The surface this binder covers is made mostly of helices and loops, with hydrophobic side chains lying among charged ones. It belongs to an archaeal SUF system NifU family Fe-S cluster assembly protein.

The target sequence: MSEQDQLTEEQEIYKENIIDHYKNPHNKCKLKNSTHTEKGINPMCGDHIVIYLHVTNDTITDVSFEGDGCAISQASISLLTDAIKGKKVTDALKLTESDIYELLGIPISHTRRKCALLSLTTLKKALE

Our starting minibinder, 63 residues long, meets it with two helices: NKEEDDQILLIMIMMENMLMDMYDEFAQMGESPEIKEILKMLKEMMKMIREMMKELRDYMNNN

Computed backbone of the complex, before any changes:
Amino acid sequence: MSEQDQLTEEQEIYKENIIDHYKNPHNKCKLKNSTHTEKGINPMCGDHIVIYLHVTNDTITDVSFEGDGCAISQASISLLTDAIKGKKVTDALKLTESDIYELLGIPISHTRRKCALLSLTTLKKALE
Amino acid sequence: NKEEDDQILLIMIMMENMLMDMYDEFAQMGESPEIKEILKMLKEMMKMIREMMKELRDYMNNN
């Protein structure tokens, strides 16, 4: 692939996974009948989220979030909530940092790790 | 237009990312009064960029 083609692919991934999810996040609303609610904060960057889950028979039957923060943290929780809707709690608890980086699809620097992973740490707290 | 607005938003996200990187780097250098002032300035700049991004997003979603 040429250097121009590689930059275009990275820009398209950034648009699809970060920009589009920041502009029009999936599952961003309050969940009226949640069974689990958990707040996550990254004070360094001012990120804050609240995750709402409805769990029935070890299945995450619905999920939503609220909050504000950097584009990476907001995109991360938007992508994560899509990925776990309908999943078993036991499978959601097996998610790793690498899985979050794969959802985002862009390189995550050391500095961005807390922004990217706020979603996952908050989800795991909600489910423990 | 939407392509130009997306490019502006991308630039703002990149600036936010750069400011966060700079914040972390200066935070590791120490706690001198000069470093503390730089950290405060970076926080205010990040706050400004986030507000501008939210305004652009709201404009794009209403148009």

Every structure and binding verdict here comes from prediction, not measurement. Each round is compared with the parent sequence, the best design so far, and mutations are carried forward only when they improve on it. Mutations are always in the binder.

Does E16Q leave predicted binding better or worse? Neither; it looks about equal. The glutamate rests against target C70, while glutamine only grazes that area. Binder R50 loses its salt bridge to target D47 as binder R57 gains one to target D68, perhaps in compensation.

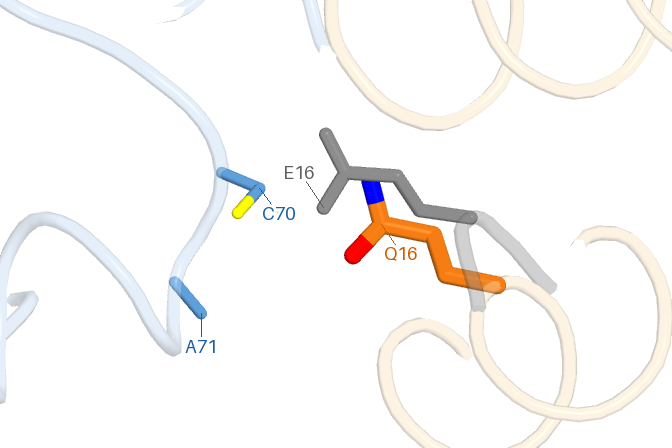
E16Q beside target C70 and A71, with the old side chain gray, the new one orange and target residues blue. In every panel, a dashed line is a polar contact in that particular model; the text counts only contacts that most of the models share.

Is binding lost with L9I+E16P+K54E? Yes, predicted binding falls steeply, and no reliable pose emerges. Proline may distort the first helix, and K54E reverses a charge that pairs with target D68, but we cannot separate the effects.

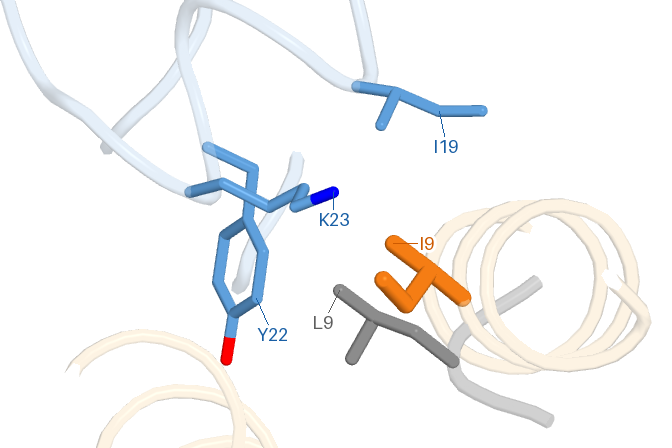
L9I with target I19, Y22 and K23.

Does E16D+K54D+M60F disrupt association with the target? No, modelled association is about the same. Position 54 trades its salt bridge with target D68 for hydrogen bonds to target Y22, position 60 leaves target K23, and position 16 only brushes target C70. That salt bridge appears replaceable.

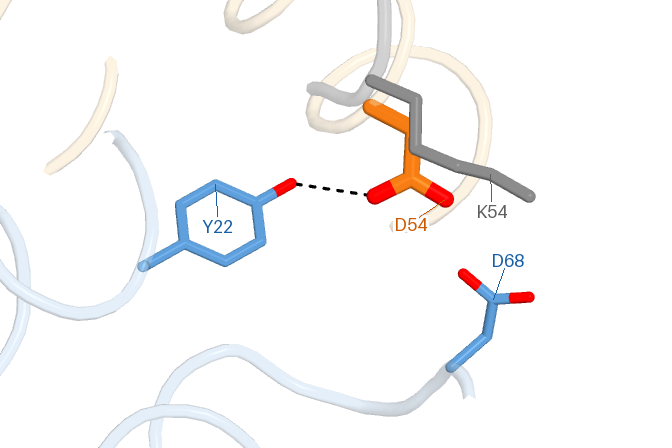
K54D with target Y22 and D68.

Would dropping E16L mean missing a better binder? No, predicted binding declines. Leucine gives up the contact with target C70 and finds no steady partner. Binder R50 again loses target D47, this time with no new bridge elsewhere, which may explain the difference from glutamine.

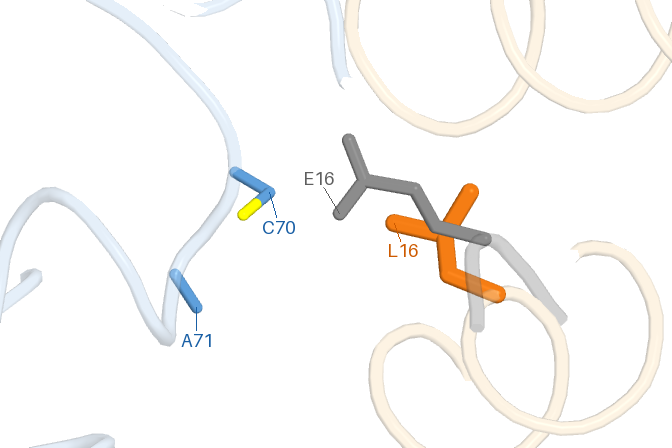
E16L near target C70 and A71.

Is binding better or worse with M20H? Better, by prediction, so this becomes the parent sequence. Methionine lies against target C45 and R112; histidine keeps only R112. Binder E16 shifts from target C70 to R112, and binder L9 from target Y22 to I19. The gain may come from this resettling, though the contacts offer no clear cause.

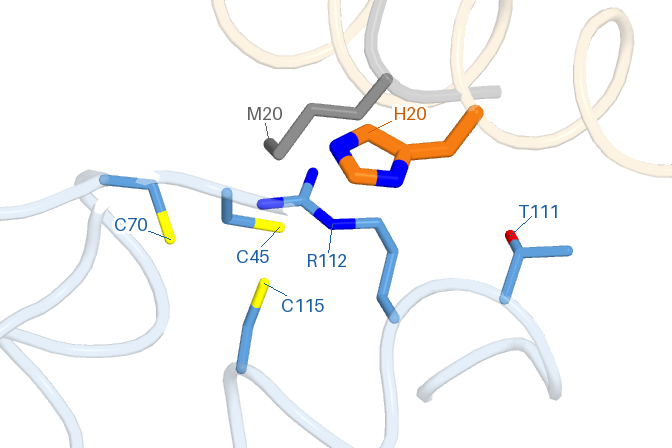
M20H among target C45, C70, T111, R112 and C115.

Do we lose binding with R57Y? Yes, the predicted loss is large, and the binder's placement becomes uncertain. The arginine, on the second helix, lies along target Y22 and K23 and forms a salt bridge with target D68. Tyrosine lacks the charge and flexibility that probably allow this combination.

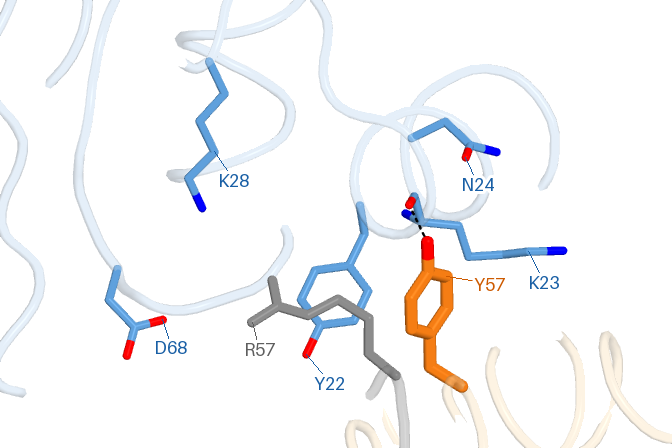
R57Y with target Y22, K23, N24, K28 and D68.

Does D6F+E31D+R50K disrupt association? Yes, computed association weakens. Phenylalanine exchanges salt bridges to target K15 and K23 for broader packing, lysine pairs with target D47, and binder loop position 31 stays off the interface. With gains and losses mixed, no single mutation can take the blame.

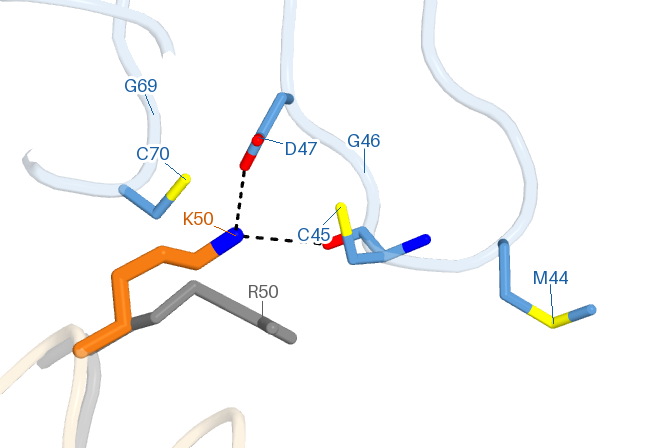
R50K with target M44, C45, G46, D47, G69 and C70.

If we pass over N61Q, do we miss a better binder? No, it is expected to bind about the same. Either amide, near the end of the second helix, hydrogen bonds to the backbone of target K23, so the extra length seems to matter little.

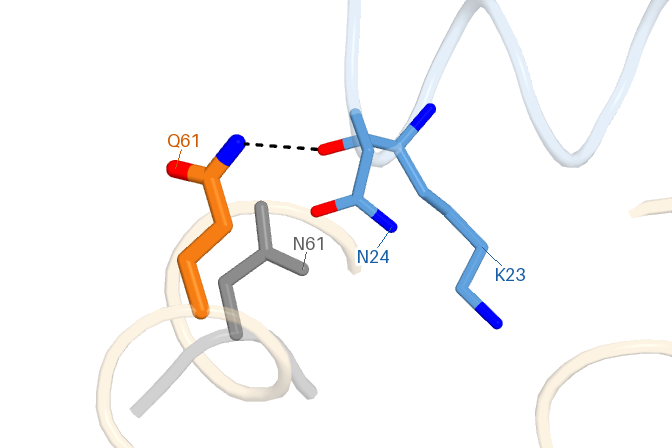
N61Q beside target K23 and N24.

Can you tell whether L9E binds better or worse than the parent sequence? Far worse in the prediction, with no dependable pose. Leucine sits against target I19 and K23, and putting a carboxylate against the isoleucine's hydrocarbon is probably costly, even with a lysine nearby.

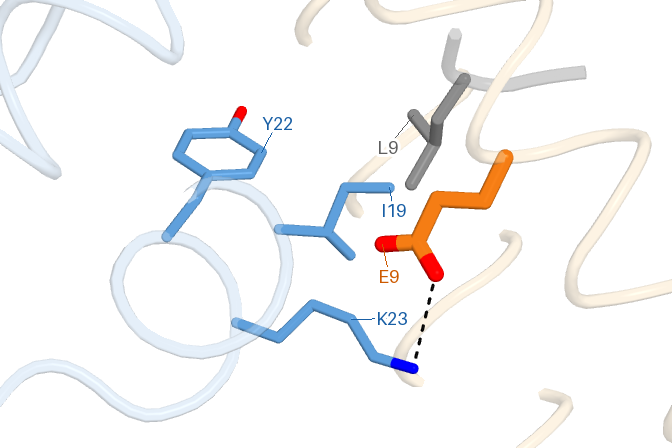
L9E with target I19, Y22 and K23.

Is binding lost with D6E? Yes, modelled binding declines. The salt bridges to target K15 and K23 persist, as does the like charge of target D20 close by, but binder L9 loses target I19. The longer side chain may disturb neighboring packing.

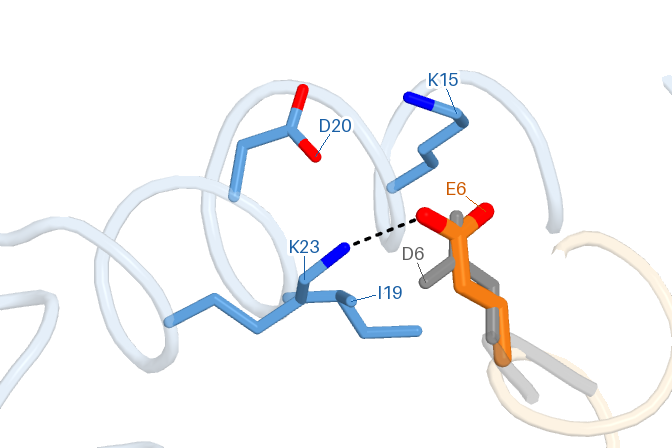
D6E with target K15, I19, D20 and K23.

Does D6E+E16Q+Y23P disrupt association? Yes, severely in the prediction, leaving no trustworthy pose. D6E is already unfavorable alone, and E16Q removes a charge now paired with target R112. Proline replaces a tyrosine resting on target M44 and may also bend the first helix.

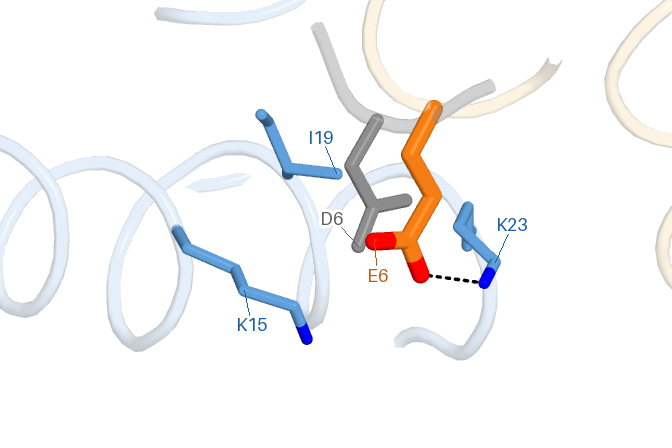
D6E with target K15, I19 and K23.

Would leaving out I13F+D21E+R50K cost us a better binder? Yes, predicted binding improves, and all three enter the parent sequence. Isoleucine touches target Y14 and A71; phenylalanine also reaches target I18, I19, I72 and I106. Lysine keeps the hydrogen bond to target C45's backbone and adds a salt bridge to target D47, while position 21 loses its hydrogen bond to target T111, which binder H20 takes up. Filling the hydrophobic patch is a plausible cause, but none of the three is tested alone.

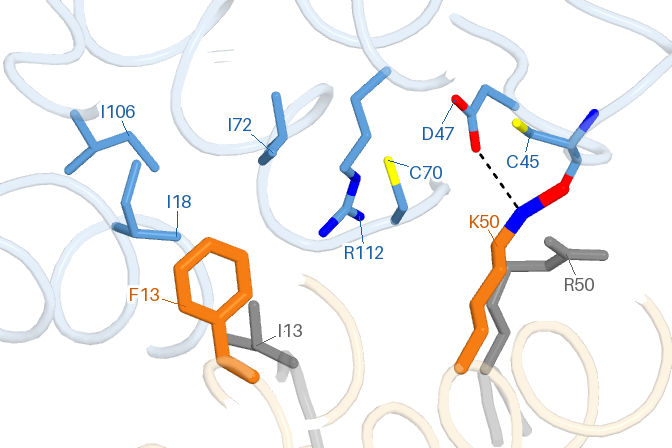
I13F+R50K with target I18, C45, D47, C70, I72, I106 and R112.

With D6F alone, is the binder's hold on the target stronger or weaker? Stronger, as modelled, and the mutation joins the parent sequence. The aspartate's salt bridge to target K23 gives way to a ring lying on target E16 and I19. This mutation earlier belonged to a losing combination; both its companions and the background differ now, and the aspartate no longer pairs with target K15, so there may be less to lose.

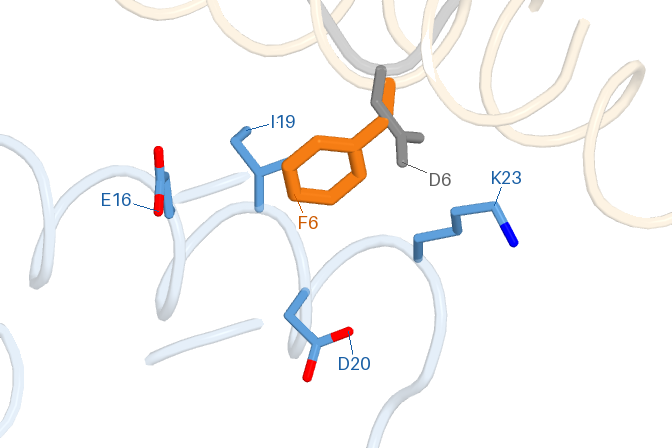
D6F with target E16, I19, D20 and K23.

Do we lose binding with H20Q? Yes, predicted binding drops sharply, with no convincing placement. Histidine hydrogen bonds to target T111 while leaning on target R112. Glutamine can hydrogen bond too, so the ring's shape probably matters.

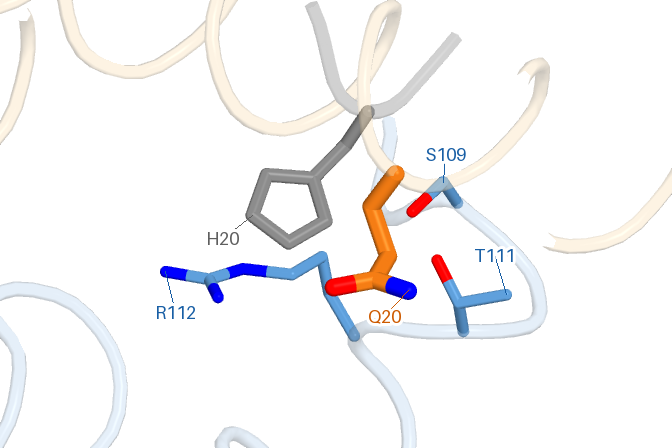
H20Q near target S109, T111 and R112.

Does L9I+E16Y+K54H disrupt association? Yes, computed association is far poorer, and the pose is unresolved. Tyrosine cannot keep the salt bridge to target R112, and histidine replaces a lysine touching target Y22 and G69. Isoleucine may fit target I19 and Y22 poorly, but L9I is never tested alone.

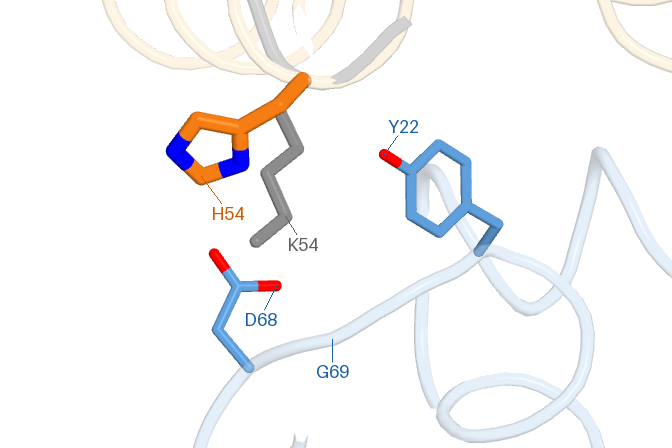
K54H with target Y22, D68 and G69, the variant laid onto the earlier design's pose.

Would skipping L10R mean missing a better binder? No, expected binding declines. Arginine gains a salt bridge to target E12 and still touches target E16, but loses leucine's packing against target K15. The new charge pair apparently does not repay that loss.

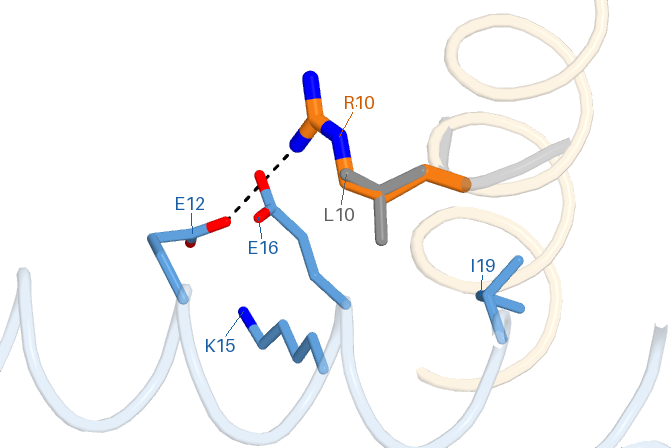
L10R with target E12, K15, E16 and I19.

Is N17W+D24H+K50D better or worse for binding? Far worse, by prediction. Tryptophan trades a hydrogen bond to target R112 for contact with target P107, and histidine loses the hydrogen bond to target H110's backbone. Aspartate at position 50 gives up both target C45 and D47, plausibly because it is short and repelled by D47, though the blame may be shared.

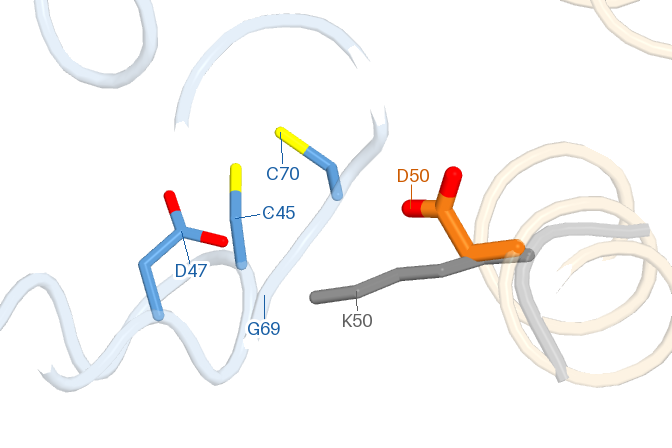
K50D with target C45, D47, G69 and C70.

Is binding lost with L9M+F13Y+N17Q? Yes, modelled binding falls a long way, and no pose is credible. Tyrosine brings a hydroxyl to the target's isoleucine-rich patch, methionine alters the shape facing target I19 and Y22, and glutamine lengthens a hydrogen-bonding partner of target R112. Any of these could contribute.

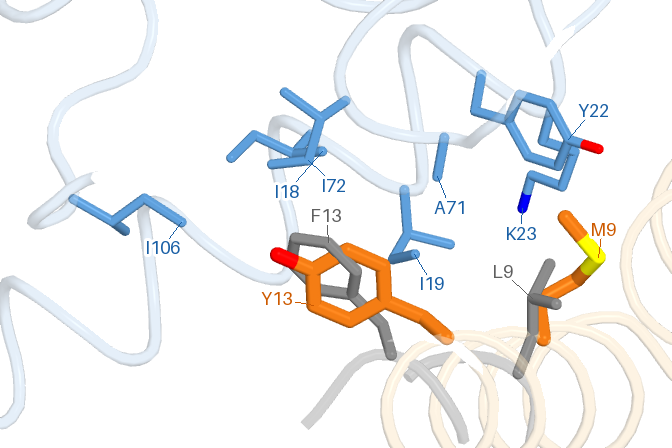
L9M+F13Y with target I18, I19, Y22, K23, A71, I72 and I106.

The best design carries D6F+I13F+M20H+D21E+R50K. It has a confidently modelled interface and is predicted to bind far better than the start.

Its sequence: NKEEDFQILLIMFMMENMLHEMYDEFAQMGESPEIKEILKMLKEMMKMIKEMMKELRDYMNNN

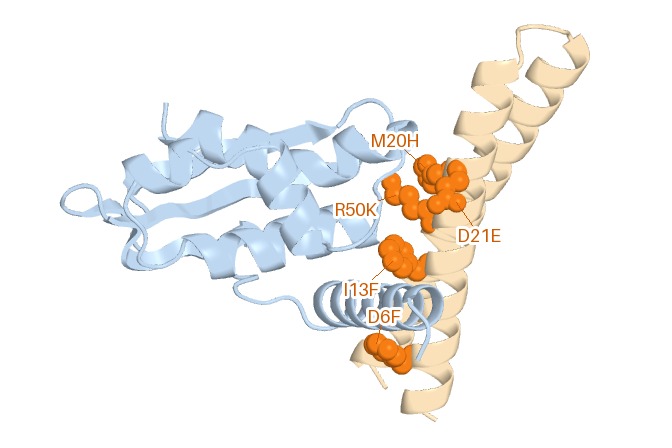
The final complex, with the target pale blue, the binder pale orange and side chains that differ from the start as orange spheres.

So what does this target want? The predictions favor a hydrophobic face on the binder's first helix, with F6, L9, L10 and F13 covering the target helix around I19, and the ring at position 13 reaching target A71, I72 and I106. Farther along they favor polar side chains: binder E16 and N17 engage target R112, and binder H20 meets both target T111 and R112. On the second helix, the positive charges of K50 and R57 pair with target D47 and D68, while position 61 accepts either amide.

The predictions disfavor glutamate at binder position 9, arginine at 10, leucine at 16, glutamine at 20 and tyrosine at 57. Prolines in the first helix and an acid at position 50 also look best avoided, although that evidence comes only from combined mutations.